Engineer: The site on this UPF0033 domain-containing protein from Sutterellaceae is mostly helical, with hydrophobic side chains lying beside charged ones. How does a nanobody cover the former without burying the latter unpaired?

The target sequence is: MLDLRGMACPLPVLRTKKALAKKAAGDVVEVLTDDPHAVPDIRLFCEQSGHILVAQEMQADGKTTKHVVKHRP

The starting nanobody is: QVQLVESGGGLVQAGGSLRLSCAASGRTSSIEAMGWFRQAPGKERESVAAIILDIDMPHYADSVKGRFTISRDNSKNTVYLQMNSLKPEDTAVYYCAAYDDDAPISSEDNYYWGQGTQVTVSS

Predicted complex (target, then binder):
Amino acid sequence: MLDLRGMACPLPVLRTKKALAKKAAGDVVEVLTDDPHAVPDIRLFCEQSGHILVAQEMQADGKTTKHVVKHRP
Amino acid sequence: QVQLVESGGGLVQAGGSLRLSCAASGRTSSIEAMGWFRQAPGKERESVAAIILDIDMPHYADSVKGRFTISRDNSKNTVYLQMNSLKPEDTAVYYCAAYDDDAPISSEDNYYWGQGTQVTVSS
């Protein structure tokens, strides 16, 4: 679980990219963000990089989003 | 250490254009992203645009989408901000920022900052 709350563009994408670089194909990274722009940004990053965006789930506090990203094959 | 040098600011009439440049020098090999922030008098500093260098992925604030374009020169560690259709509300000091991946993940910001360049848009 990578907690990136309090971080604004472009840090959520950068830190997610860095975490995935330490993973193997098929591994999953879970990421927490509270910057509204992180939602479309992480989606675009996955589309461009080939990583699989498994889920983006708004958390109970109404401001945190949990991103579930699977490392590309 | 990384040093950032901004240029291209100035005074322009509404509807006009400016192009900002930011050149990074020093230990630039660990820079993963570069971008632009701005701060108007009495306002908080806000993100304007950024680019993730190794995947060439740009990001924009909603207030500047379609008007501003961030780009870079791969060989010179230089980023540009093309600002078109300028409005008086774009008036601010514009800061170049570079993200260095060697700092801890904690709440501390890993940005290097330029000294800022004034952009003034008159009506």
């Amino acid at each position: 679980m990578l907690d990136l709350r309090g971080m604004a563009c472009p840090l959520p994408v950068l830190r997610t990219k860095k975490a995935l670089a330490k993973k193997a194909a098929g591994d999953v990274v879970e990421v927490l963000t509270d910057d509204p722009h992180a939602v479309p940004d992480i989606r675009l990053f996955c589309e461009q990089s080939g990583h699989i965006l498994v889920a983006q789930e708004m958390q109970a506090d109404g401001k945190t989003t949990k991103h579930v990203v699977k490392h590309r094959p | 250490q990384v040093q950032l040098v901004e240029s291209g600011g100035g005074l322009v009439q509404a509807g006009g254009s400016l192009r900002l440049s930011c050149a990074a020098s020093g230990r630039t090999s660990s820079i993963e992203a570069m971008g632009w922030f701005r701060q108007a008098p009495g306002k908080e500093r806000e993100s304007v645009a950024a680019i993730i260098l190794d995947i060439d992925m740009p990001h924009y604030a909603d207030s500047v989408k379609g008007r501003f374009t961030i780009s870079r020169d791969n060989s010179k560690n230089t980023v540009y901000l093309q600002m078109n259709s300028l409005k008086p509300e774009d008036t601010a000091v514009y800061y170049c920022a570079a993200y260095d991946d060697d700092a801890p993940i904690s709440s501390e910001d890993n940005y290097y900052w330029g000294q800022g360049t004034q952009v003034t848009v008159s009506s």

Analyst: We can compare each mutant with its parent, the best design so far. All structures and outcomes here are computed, and none is confirmed by experiment. Numbering is sequential along each chain, with no antibody scheme.

Engineer: What happens with E32D in the nanobody's CDR1, plus A103E and S107V in CDR3?

Analyst: The prediction is essentially unchanged, so the parent stays. D32 keeps the contact with target L14 and adds a salt bridge to target K18, while V107 reaches target M7. These extra contacts bring no evident benefit.

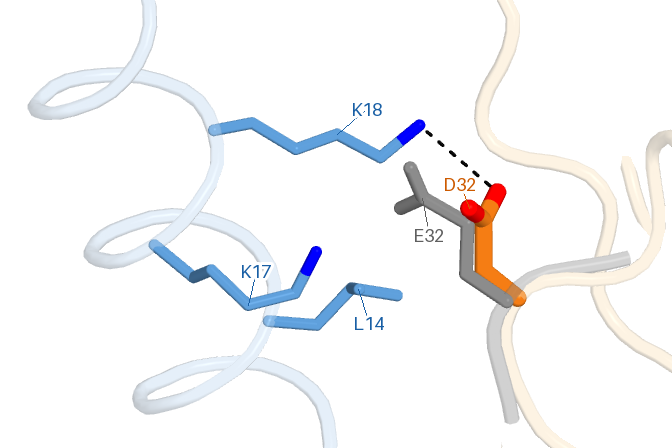
E32D is shown with target L14, K17 and K18, the old side chain in gray, the new in orange and target residues in blue. Each close-up shows one of several predicted models, with close polar atoms joined by dashes; some don't hold up in repeat predictions, and the text doesn't count them.

Engineer: And A33I in CDR1, with Y99F and S107V in CDR3?

Analyst: A predicted gain, and this becomes the parent. A33 only grazes target P10, whereas I33 lies against P10 and L14 in a shifted pose. F99 gives up tyrosine's hydrogen bond to target R15 but still covers L11 and L14. Fuller hydrophobic packing may explain the gain, though no change is isolated.

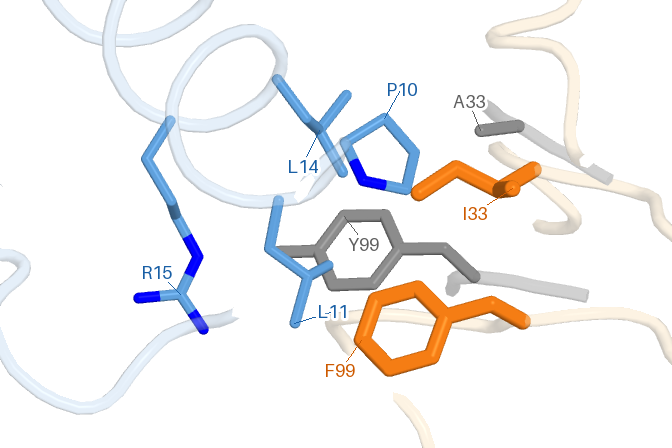
Y99F and A33I are shown with target P10, L11, L14 and R15.

Engineer: What about E32V, with I52L in CDR2?

Analyst: That gives a predicted loss, with no reliable pose. Valine cannot keep the salt bridge that E32 now makes to target K18, and leucine may fit target P10, V13 and L14 less well than isoleucine.

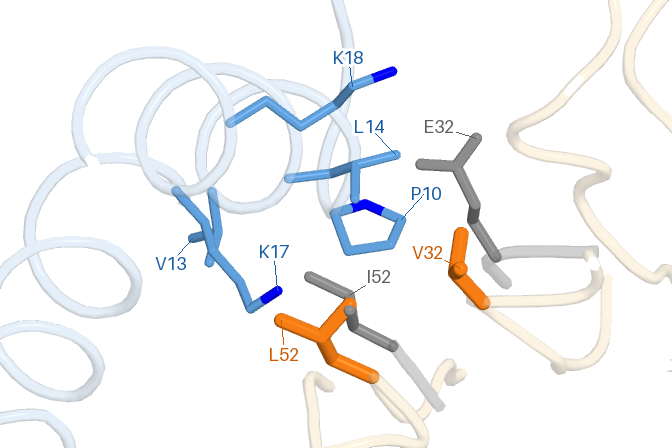
I52L and E32V appear with target P10, V13, L14 and K18.

Engineer: How do D56G and M57Q in CDR2 fare?

Analyst: They bring a predicted gain and are carried forward. Like methionine, Q57 rests on target L44 and F45, and although it drops the V13 contact, its amide hydrogen bonds to the backbone of target D41. That bond may help. Position 56 has no stable contact either way, but glycine could ease the loop's turn.

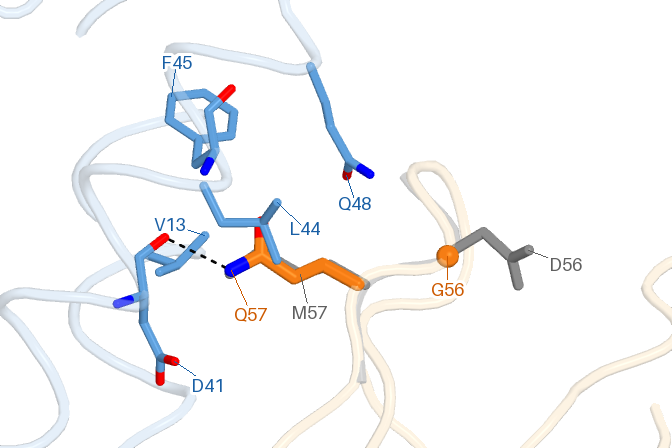
M57Q and D56G appear with target V13, D41, L44 and F45.

Engineer: Suppose we combine I33T and F99L.

Analyst: The predicted loss is large, and the nanobody cannot be placed with confidence. In the parent, these positions together cover target P10, L11 and L14. A small polar threonine and the loss of the ring probably leave that patch poorly filled.

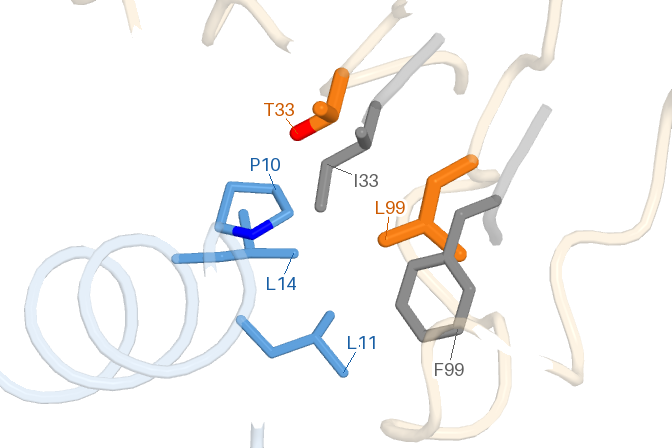
I33T and F99L are drawn with target P10, L11 and L14.

Engineer: What of I52F, Q57V and F99E?

Analyst: This mutant shows a large predicted loss and no dependable pose. Phenylalanine may crowd the space I52 fills, valine lacks the amide of Q57, and glutamate brings charge to where F99 meets two target leucines. Any of them could be responsible.

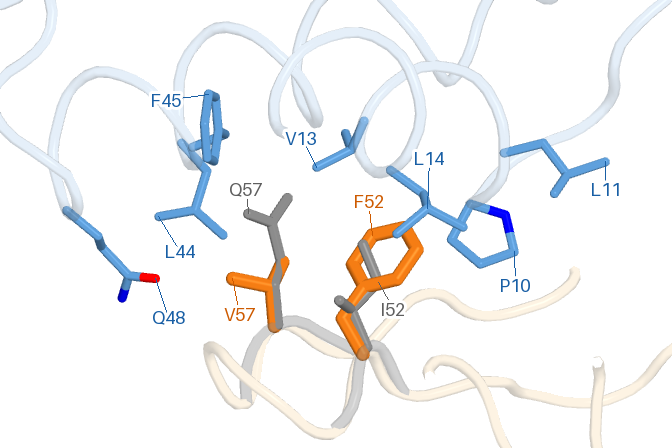
I52F and Q57V are laid onto the parent's pose, with target P10, V13, L14, L44 and F45.

Engineer: And A103E, I105R and S106P, all in CDR3?

Analyst: A predicted gain makes this the new parent. None of the old residues holds a steady contact, and afterward E103 merely brushes target K18. The contacts don't explain the result, though proline might stiffen the loop.

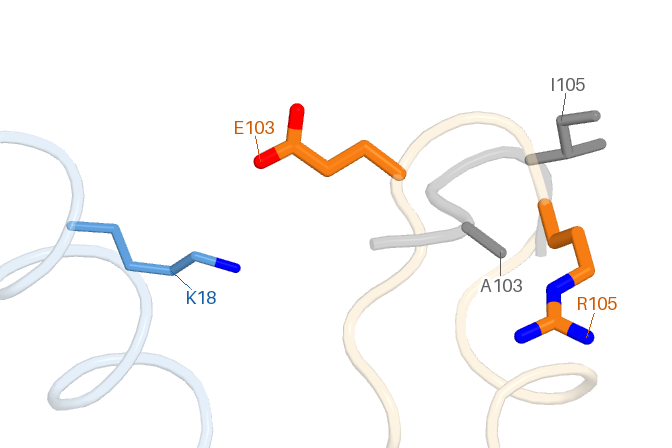
A103E and I105R are shown with target K18.

Engineer: What follows from Q57L, with D101N and Y111H in CDR3?

Analyst: A large predicted loss, leaving the pose uncertain. The parent's D101 forms salt bridges to target R15 and K18, which neutral asparagine cannot do, and leucine removes the Q57 amide. Y111 has no persistent contact in this parent, so the other changes are likelier causes.

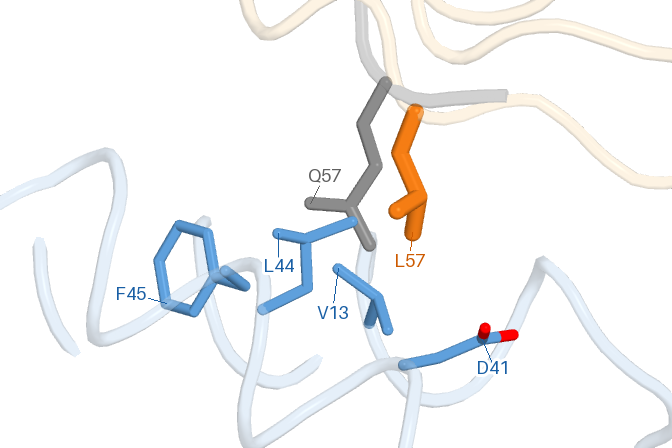
Q57L is shown with target V13, D41, L44 and F45.

Engineer: How about E32D with P58T in CDR2?

Analyst: The pair produces a large predicted loss. D32 leaves target L14 and pairs with R15 as well as K18, while T58 gains a backbone hydrogen bond to target K17. But the pose shifts, and the nanobody's I33, A50 and I52 all lose target P10. The new polar contacts apparently don't repay that packing.

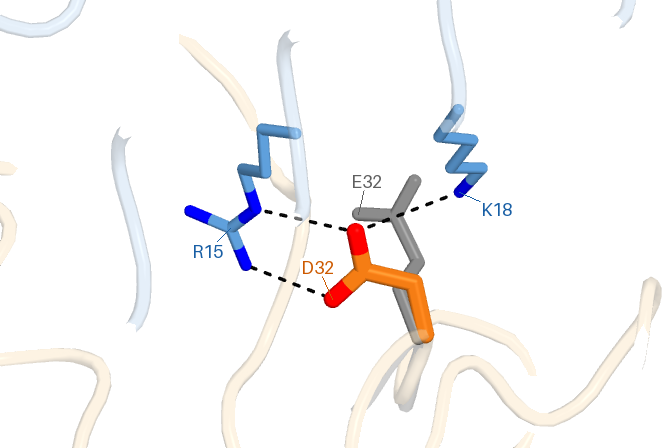
E32D appears with target R15 and K18, the parent laid onto the new pose.

Engineer: What do I33Y, Q57Y and D101I do?

Analyst: They cause a large predicted loss, with no trustworthy pose. Isoleucine cannot replace the D101 salt bridges, and the tyrosines may be too bulky where I33 meets target P10 and Q57 meets target L44 and F45.

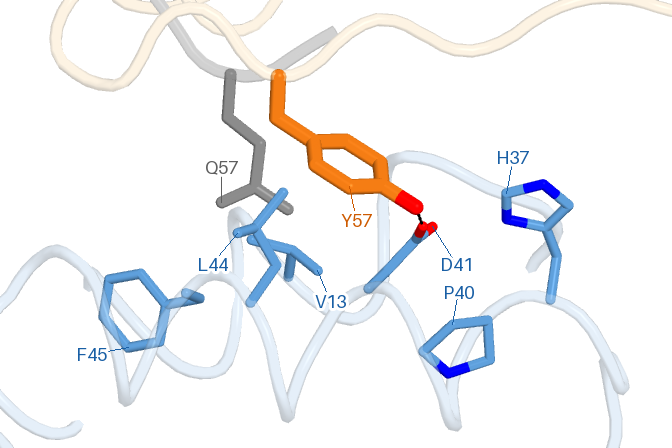
Q57Y is drawn with target H37, D41, L44 and F45.

Engineer: And E32D with D109E in CDR3?

Analyst: Here too the predicted loss is large. D32 again trades target L14 for a salt bridge to R15, keeping K18, and the nanobody sits differently. Position 109 has no lasting contact before or after, so the shorter acid at 32 may be drawing the binder out of place.

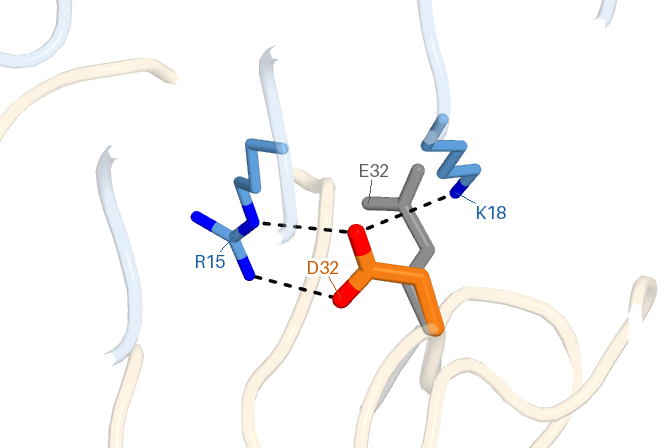
E32D is shown with target R15 and K18, the parent overlaid on the mutant's pose.

Engineer: Consider I33T, I52E and V107R.

Analyst: A large predicted loss results, and the placement is unreliable. I52E puts charge where isoleucine covers target P10, V13 and L14, which is probably costly. T33 offers less hydrophobic surface, and arginine might be repelled where V107 skims target R15.

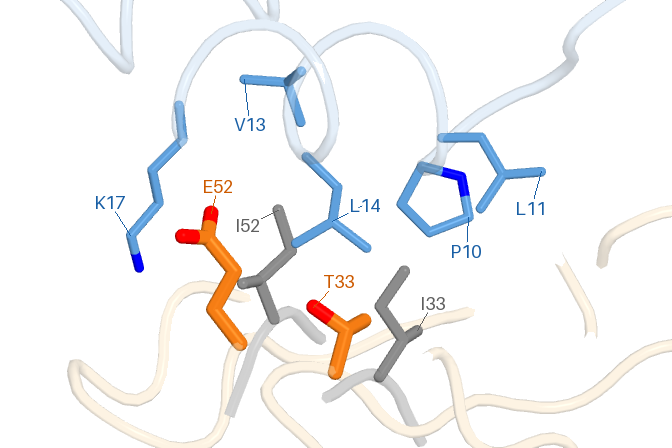
I52E and I33T appear with target P10, V13 and L14.

Engineer: What about I33Q, with Q57L and H59I in CDR2?

Analyst: That is a large predicted loss. Q33 still touches target P10 and L14, and L57 still meets target L44 and F45. However, positions 57 and 59 both lose their hydrogen bonds to target D41, and I59 exchanges target C9 and H37 for V13 and D41. Facing that carboxylate with a nonpolar group may hurt, as may burying Q33.

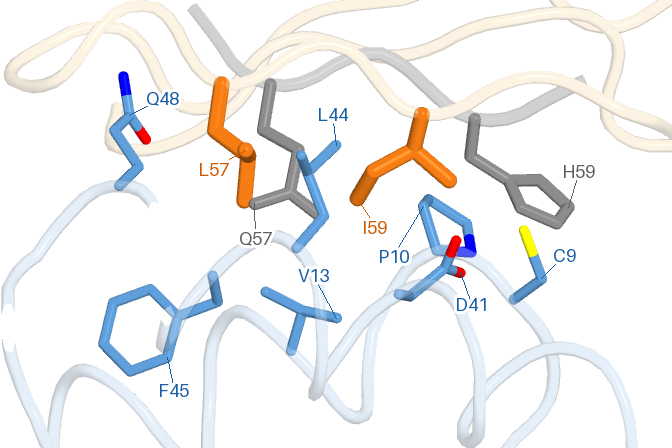
H59I and Q57L are shown with target C9, V13, D41, L44 and F45.

Engineer: How does I33V with F99V compare?

Analyst: It comes out as a predicted loss. V33 keeps target P10 but loses L14, and V99 hardly reaches target L11, where the ring covered both L11 and L14. Together the valines seem too small for this patch.

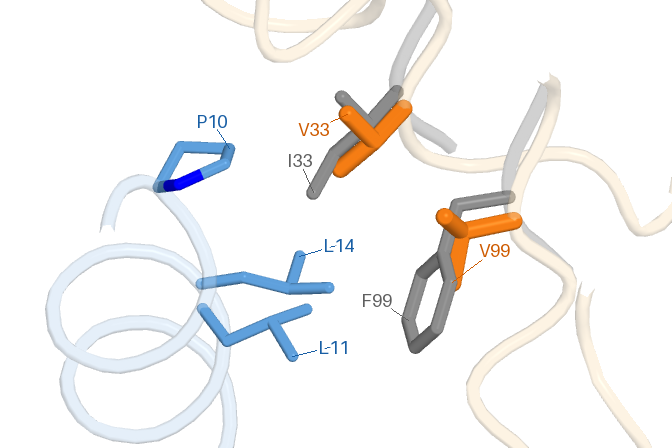
I33V and F99V appear with target P10, L11 and L14.

Engineer: And P58T with D109E?

Analyst: The prediction stays about level, and the parent is kept. Neither position steadily contacts the target. Elsewhere, E103 gains a salt bridge to target R15 and H59 loses its hydrogen bond to target D41. Since this pair is tolerated, E32D is the likely cause of the losses when it accompanies either change.

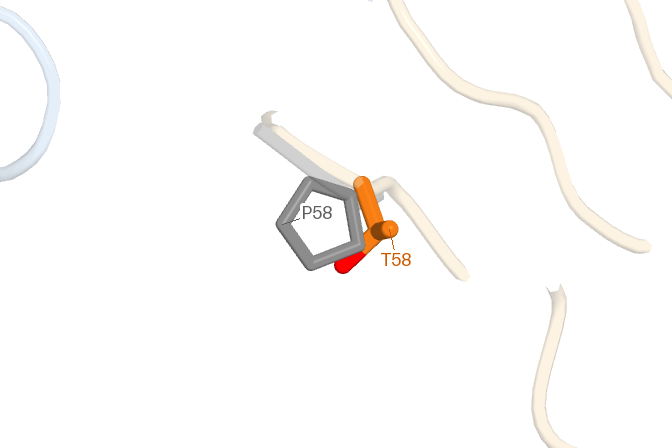
P58T is shown with no target residue close enough to draw.

Engineer: What if E32D and D109E are joined by D100V in CDR3?

Analyst: There is a large predicted loss, without a credible pose. Of the three parent residues, only E32 holds the target, at L14 and K18, so suspicion again falls on shortening it.

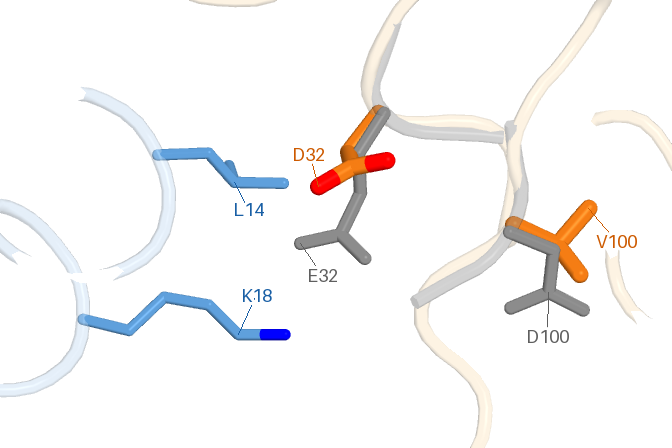
E32D and D100V are laid onto the parent's pose, with target L14 and K18.

Engineer: How do E32F, I52W and Q57L fare?

Analyst: They give a large predicted loss, and no pose is convincing. The mutant lacks both the acid that pairs with target K18 and the amide that bonds to target D41, and tryptophan may overfill the space against target P10, V13 and L14.

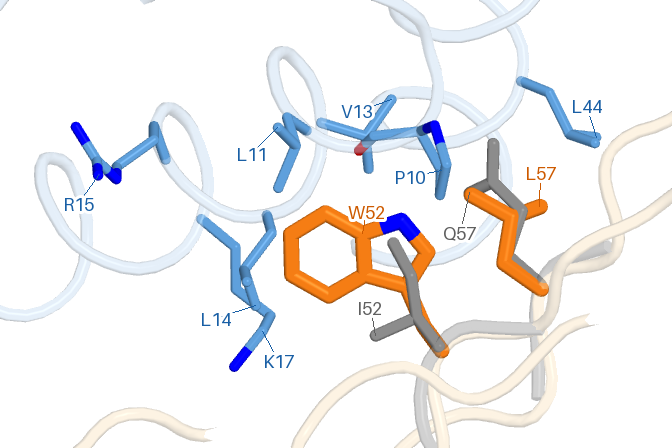
I52W and Q57L are laid onto the parent's pose, with target P10, V13, L14 and L44.

Engineer: And I33V with F99Y?

Analyst: A predicted gain, and both are kept. V33 only lightly touches target P10 and L14, Y99 preserves the ring's packing on target L11 and L14, and Q57 adds a hydrogen bond to the target F45 backbone. This differs from the I33V, F99V mutant only at 99, so tyrosine is favored over valine there, probably for its broad ring. Its contacts show no clear advantage over phenylalanine.

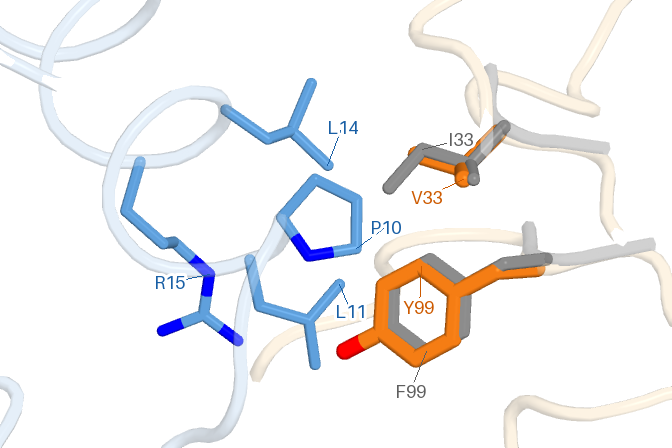
F99Y and I33V are drawn with target P10, L11, L14 and R15.

Engineer: What about E32D, V33I and D100V?

Analyst: Neither a gain nor a loss is predicted, so the parent stands. I33 restores fuller contact with target P10 and L14, and V100 makes no stable contact. D32 keeps target L14 but loses K18, which pairs with the nanobody's E103 instead. The cost of E32D thus seems to depend on the surrounding sequence.

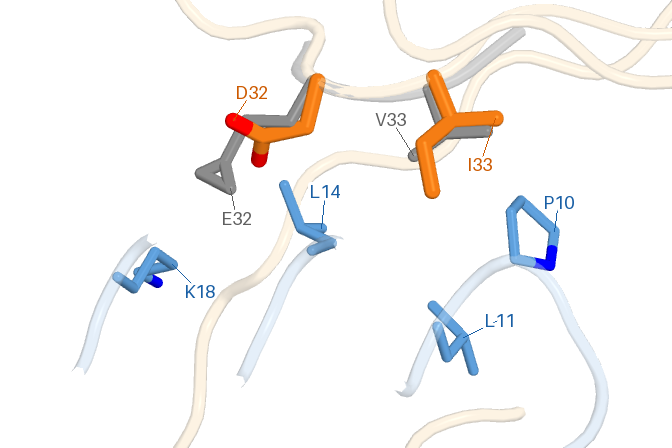
V33I and E32D appear with target P10, L11, L14 and K18.

Engineer: Which design is best overall?

Analyst: The parent made by I33V and F99Y, with a large predicted gain over the start and a confidently modelled interface. Relative to the start, it carries A33V, D56G, M57Q, A103E, I105R, S106P and S107V.

Its sequence is: QVQLVESGGGLVQAGGSLRLSCAASGRTSSIEVMGWFRQAPGKERESVAAIILDIGQPHYADSVKGRFTISRDNSKNTVYLQMNSLKPEDTAVYYCAAYDDDEPRPVEDNYYWGQGTQVTVSS

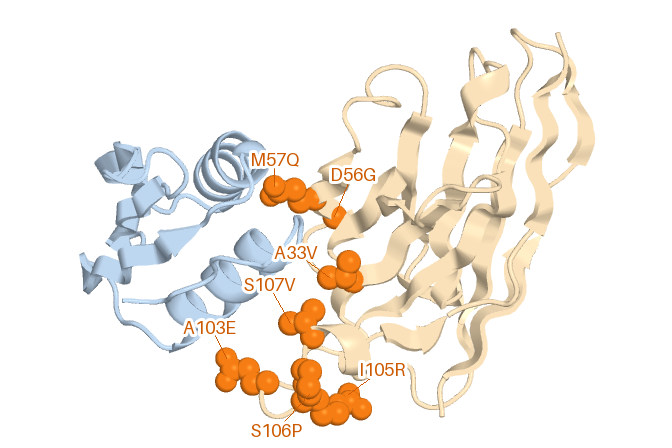
The whole final complex shows the target in pale blue and the binder in pale orange, with side chains that differ from the start as orange spheres.

Engineer: So what does this target want from a binder?

Analyst: The predictions favor a closely fitted hydrophobic center over target P10, L11, V13 and L14. The nanobody supplies A50, I52, an aromatic ring at 99, and valine or isoleucine at 33.

Around that center, they favor acids facing the target's basic residues: E32 to K18, D54 to K17, and D101 to R15 and K18. Toward target D41, they favor side chains that both pack and hydrogen bond, namely Q57 and H59. Nearby, I55 rests on target K17 and F45, and framework D62 bonds to target H37. The roles of A50, D54, I55 and D62 rest on modelled contacts alone, since no mutant varies them.

The predictions argue against charge or much greater bulk at 52, losing the ring at 99, polar residues at 33, hydrophobic replacements at 57 and 59, and neutralizing 101, while shortening 32 is risky. Most of these cautions are inferred from combined changes. Added salt bridges bring no assured gain, especially when the binder slips off target P10 to make them.